Biochemist: The target is a DUF473 domain-containing protein from Methanococcaceae, possibly just one domain of it.

Target sequence: MKVVVLTGIAPEGISKLVNNHLYTFNLKNFTNIIAITSSLDIGDFVFLTEMPKEDTIPGTEGVIAQIKSLKIVTQKEKLPYNEETEYVIAKIQLEVVGYGACVEIMDSKELLPITATVKINSIYN

Starting minibinder: MTREELKEKMVDALIDEARKSRGETNPARVKEDLKRKLEEVVEENGLSPKKNAKLIEFIVETYYLFLNQLSGGEVTKAMFKLLDKVDLEQ

This is the structural model for those sequences.
Amino acid sequence: MKVVVLTGIAPEGISKLVNNHLYTFNLKNFTNIIAITSSLDIGDFVFLTEMPKEDTIPGTEGVIAQIKSLKIVTQKEKLPYNEETEYVIAKIQLEVVGYGACVEIMDSKELLPITATVKINSIYN
Amino acid sequence: MTREELKEKMVDALIDEARKSRGETNPARVKEDLKRKLEEVVEENGLSPKKNAKLIEFIVETYYLFLNQLSGGEVTKAMFKLLDKVDLEQ
């Protein structure tokens, strides 16, 4: 199946998604935010990997999930010495569908999201 | 004003300002002009540019990326998809 790939996903977040079967990510990576804003809607499938974009190659393993909710918001973070920063995040709620590996990588644009053909190795029960 | 009318005004404003910036080679200047124009639209429609500063910056950065990577029709479609996911504050 052809899907958009969300790269550089923290292993802790992937573990929570796998264990809880439904999980909301707060994504800060610009490539992932562009994928969510420009290419994805509720009901679409995505492939999640901890590998960065440049290391996402044929054979890369990951989780296949369906989008249940997505929004672009700001989040504030407190820094030392009473400093505060604000940044943009994508909040994306995902439900596990299965597990698989990349077969073919089909994105050539430098700052745009990766699209890949993924082979499904197992379906979540 | 409806949310759809605001989105249309924002996209129209970005397109118009991008046309005025044709020939400008400094990305920072183009982005600053786009940001200023979008702040005007947001304020004219009863929303706070200050409260929404990071979202406005994100919209501008993303629009600039799309201008350099996508065709004109693809840019417009992608921008409406983006704006459907963004909620600006008063």

How does the binder sit?

Structural biologist: All structures and outcomes here are computed predictions, untested by experiment. The binder's third helix lays F58, T62, L65 and F66 along a target helix bearing F30, I34, T37 and S38, while L55 meets the strand residues V73 and T74. From the fourth helix, K81 and K85 reach the target's D41.

Biochemist: What does K85A do?

Structural biologist: It comes out behind the starting design in the prediction. The lysine forms a salt bridge with target D41 and hydrogen bonds to the backbone of T37 and L40. Alanine still touches target L70 but loses those bonds, which probably explains the setback.

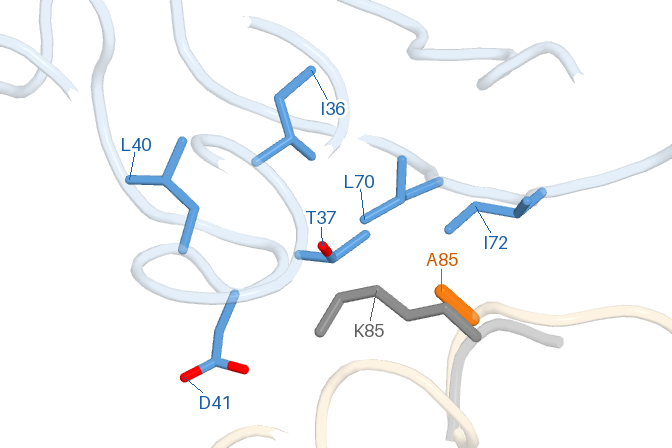
K85A near target T37, L40 and D41, with the old side chain gray, the new one orange and target residues blue. In every panel, a dashed line is a polar contact in that particular model; the description keeps to bonds found in a majority of the models.

Biochemist: And F66V/L70E in the binder?

Structural biologist: The pair is predicted to be damaging. F66 rests against target I34 and S38, and the shorter valine loses both. Binder position 70 has no steady contact either way, so I suspect the missing ring, though neither substitution is isolated.

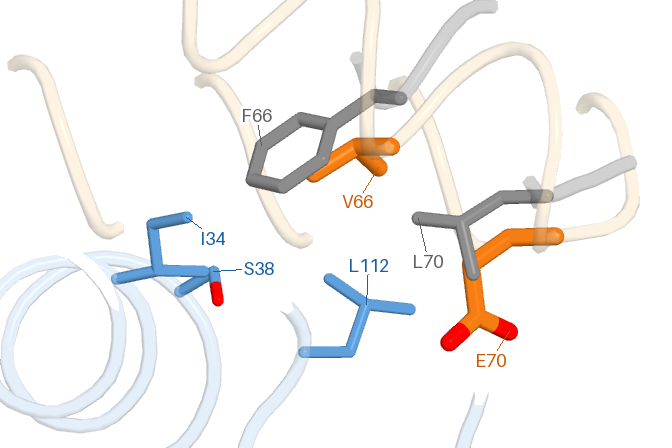
F66V/L70E with target I34, S38 and L112.

Biochemist: What about the binder substitutions L70A/K85P?

Structural biologist: This design falls far behind, with no reliable placement predicted. Proline removes lysine's charge and its backbone NH, and can disrupt a helix. That is a plausible cause, but L70A may contribute.

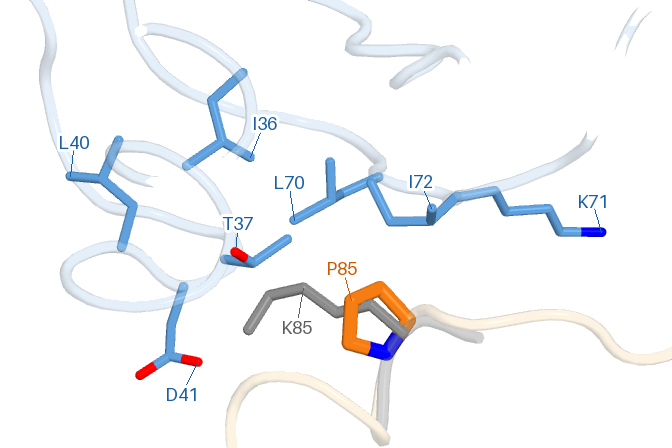
K85P beside target T37, D41 and I72.

Biochemist: How does Q69E fare?

Structural biologist: It is predicted to be tolerated, finishing about level. A backbone hydrogen bond with target K109 gives way to a salt bridge with that lysine, and contact with L112 persists. The exchange looks even, and the starting design remains the current lead.

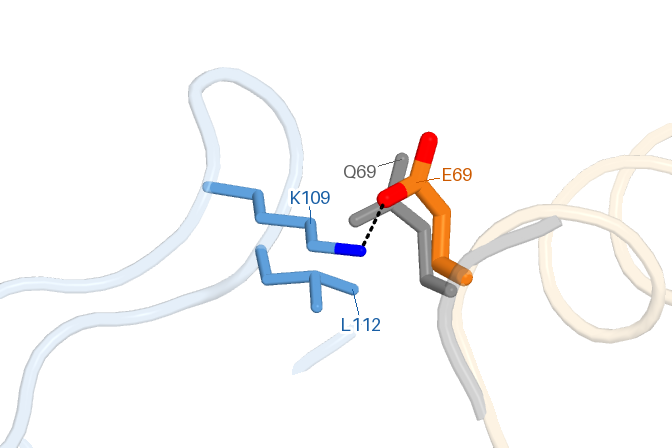
Q69E with target K109 and L112.

Biochemist: And Q69Y/K85M?

Structural biologist: That comes out behind in the prediction. Tyrosine lies against target K109 and L112 without the hydrogen bond. Methionine preserves much of K85's packing but cannot bond to D41 or the T37 and L40 backbone. Greasy contact seems a poor replacement for these polar links.

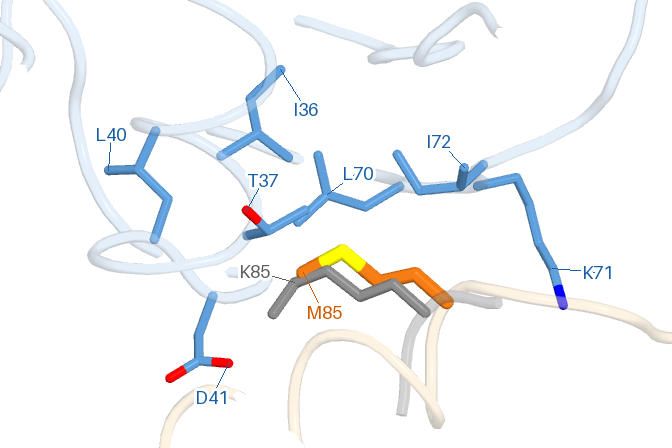
K85M near target I36, T37, D41 and L70.

Biochemist: What happens with L55A/L82F?

Structural biologist: The predicted damage is severe, and the binder finds no convincing position. Alanine shortens the side chain covering target V73 and T74, while phenylalanine adds bulk against T37. Either could be responsible.

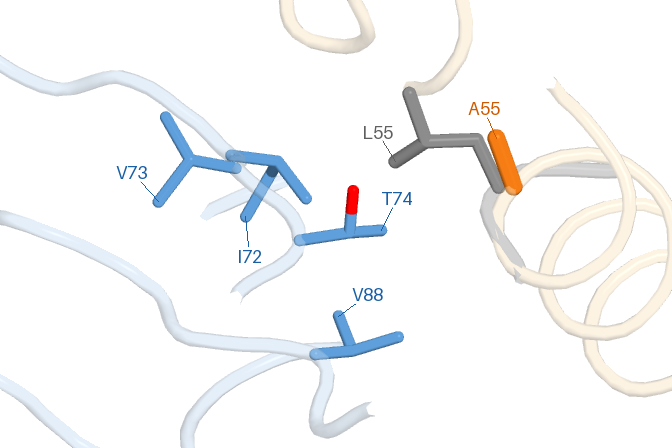
L55A facing target I72, V73, T74 and V88.

Biochemist: What about K54E?

Structural biologist: It is predicted to be damaging. Both residues touch target E86, so the contacts alone don't explain it. Setting one negative charge beside another is a likely reason.

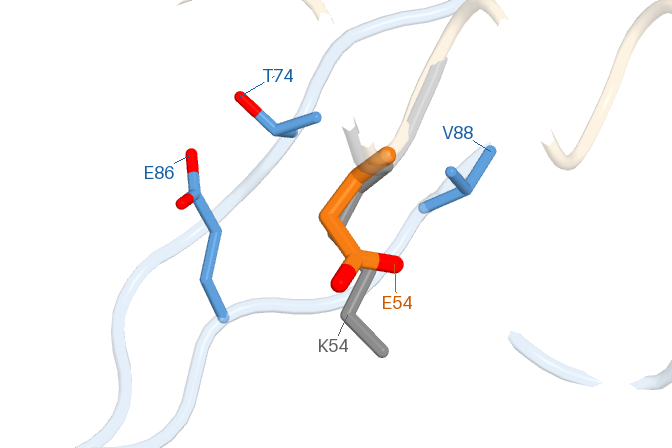
K54E with target T74, E86 and V88.

Biochemist: And K54V/K85Q?

Structural biologist: The prediction puts it behind the current lead. Valine touches target T74 and Y87 as well as E86, but glutamine loses the D41 salt bridge and the hydrogen bonds to T37 and L40. Both positions give up a positive charge near an acidic residue, and either loss may matter.

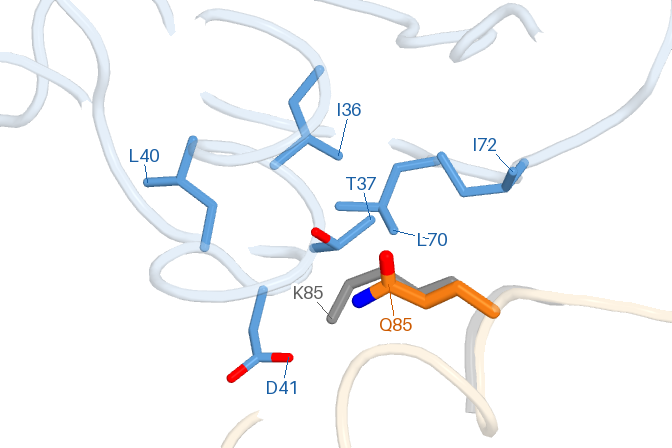
K85Q near target T37, L40, D41 and L70.

Biochemist: How does L55K/L82Y do?

Structural biologist: It comes out far behind, without a dependable predicted arrangement. Lysine brings charge to where leucine covers target V73 and T74, which may be costly, while tyrosine enlarges the residue next to T37.

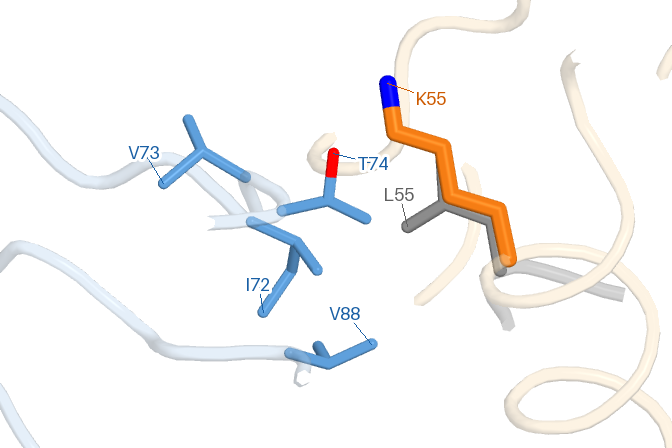
L55K facing target I72, V73 and T74.

Biochemist: And L65V/L82Y?

Structural biologist: This design also trails in the prediction. Valine keeps target F30 and L111 but loses I34. Tyrosine retains the backbone hydrogen bond with T37 and adds contact with I72. Since Y82 can be placed here, L55K is the likelier cause of the previous design's collapse.

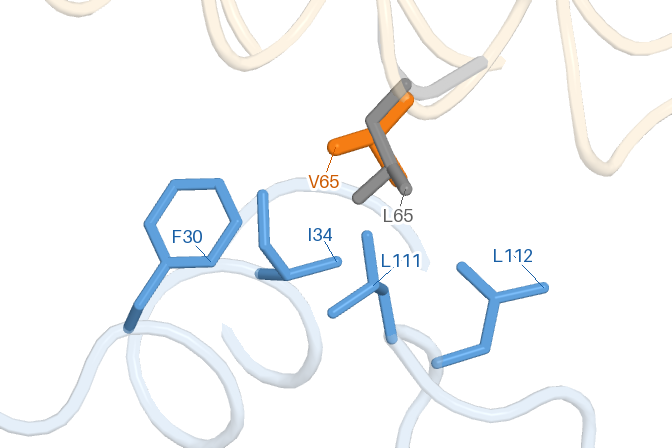
L65V with target F30, I34 and L111.

Biochemist: What does T62A/V86I do?

Structural biologist: It comes out far ahead in the prediction and becomes the current lead. Threonine presses on target I34, whereas alanine only grazes it and F30. The binder's F58 now reaches I34, and its E61 meets F30, so the smaller residue may let the helix settle better. Isoleucine keeps valine's contact with target I72 and could share the credit.

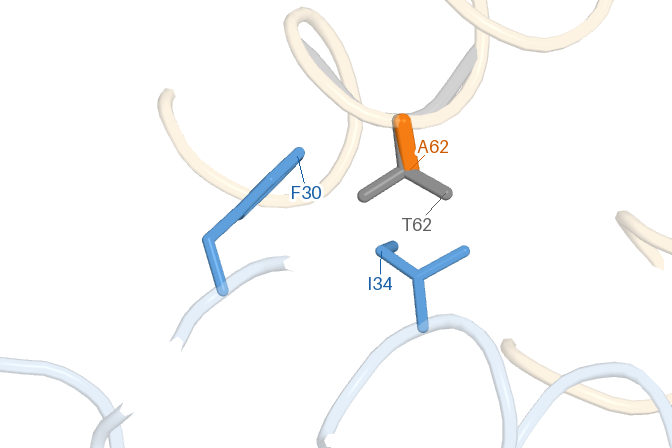
T62A beside target F30 and I34.

Biochemist: On that design, what about A62V/K81H?

Structural biologist: Heavy damage is predicted. Valine sits against target F30 and I34, and the binder's F58 loses I34, which suggests crowding. Histidine also gives up K81's salt bridge with D41 and its contact with S39, so the blame cannot be assigned.

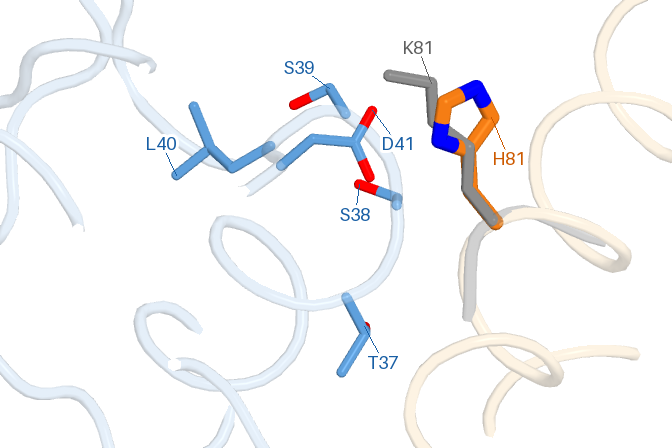
K81H near target S38, S39 and D41.

Biochemist: And A78K?

Structural biologist: It is predicted to be advantageous, making this the current lead. Alanine hardly reaches target S38, while lysine lies against it and hydrogen bonds to S39. A long side chain with a polar tip seems to suit these serines, even though some contacts with target I72 disappear.

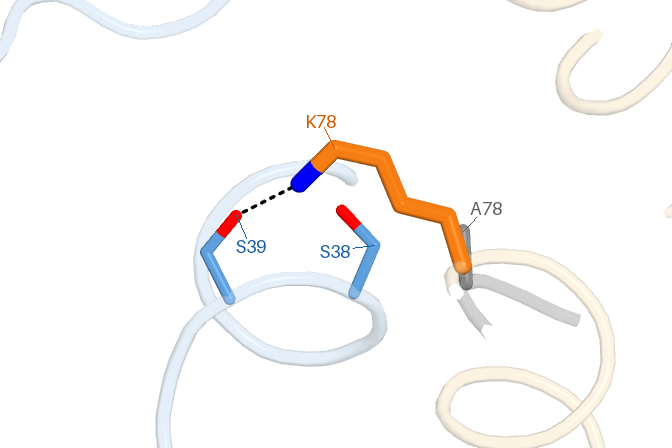
A78K with target S38 and S39.

Biochemist: How does F58L/K81A fare?

Structural biologist: The prediction leaves it far behind, with no trustworthy binding position. F58 spans target F30, I33, I34, T37 and V88, a largely hydrophobic patch that leucine probably fills less well. K81A also removes a salt bridge to D41, so both may contribute.

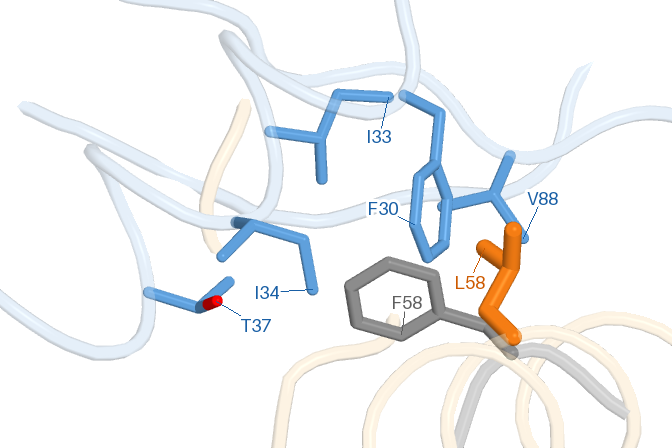
F58L, laid onto the earlier design's pose, among target F30, I33, I34, T37 and V88.

Biochemist: What about A62L/L70F in the binder?

Structural biologist: That is predicted to be strongly damaging. Leucine contacts target F30 and T37, while the binder's F58 loses F30 and I34, and its E61 loses F30. Position 70 merely brushes target L112 before and after, so crowding at 62 is the likelier explanation.

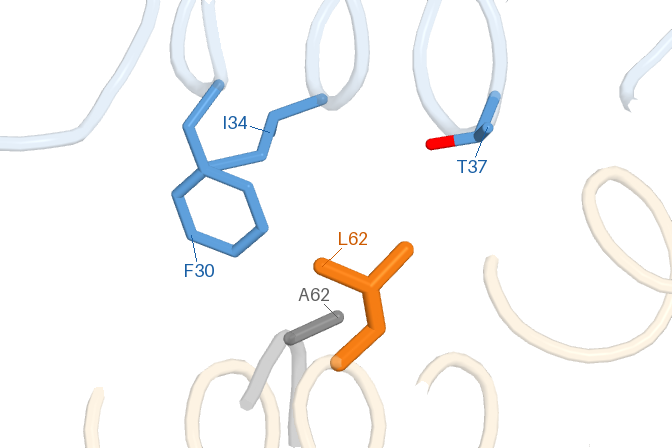
A62L near target F30, I34 and T37.

Biochemist: And L55Y/Q69E?

Structural biologist: It comes out ahead in the prediction and is carried forward. In the current lead, L55 touches only target T74. Tyrosine covers I72, V73 and T74 and hydrogen bonds to the T74 backbone. E69 keeps L112 but has no bond to K109. Because Q69E alone is neutral in the starting design, tyrosine probably supplies the gain.

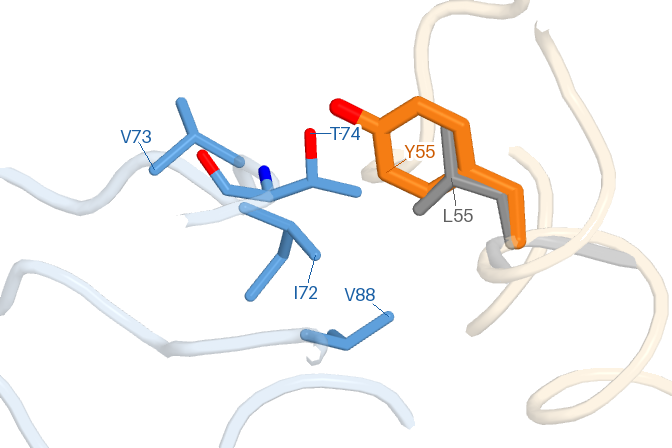
L55Y facing target I72, V73, T74 and V88.

Biochemist: Which design is best overall?

Structural biologist: That one, carrying L55Y/T62A/Q69E/A78K/V86I. It is predicted to be far ahead of the start, with a confidently modelled interface.

Final sequence: MTREELKEKMVDALIDEARKSRGETNPARVKEDLKRKLEEVVEENGLSPKKNAKYIEFIVEAYYLFLNELSGGEVTKKMFKLLDKIDLEQ

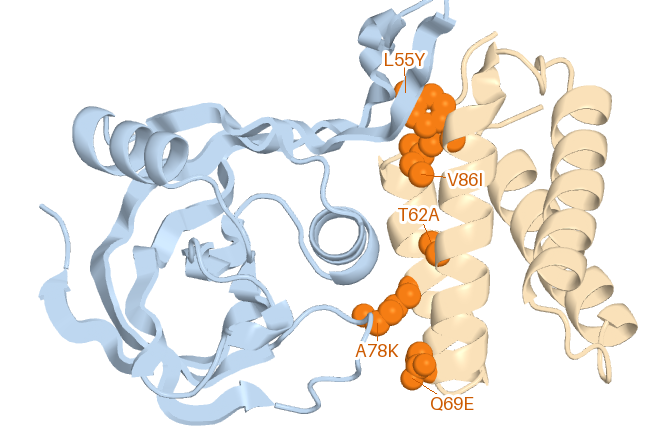
The final complex, with the target pale blue, the binder pale orange and side chains that differ from the start as orange spheres.

Biochemist: So what does this target want from a binder?

Structural biologist: The predictions favor hydrophobic side chains over the target's F30 and I34, supplied by F58, L65 and F66, with a small alanine at 62 among them. Along the target's I72 to T74 strand, they favor tyrosine at 55, which both packs and hydrogen bonds, and isoleucine at 86. They also favor binder lysines: K78 by the target's serines, K81 and K85 by its D41, and K54 by its E86. Position 69 accepts glutamine or glutamate.

The predictions argue against replacing K85, placing an acid at 54, enlarging 62, shrinking the large hydrophobic residues, or putting alanine or lysine at 55. The evidence is clearest for positions 54, 69, 78 and 85, where substitutions appear alone. The rest is inferred from pairs.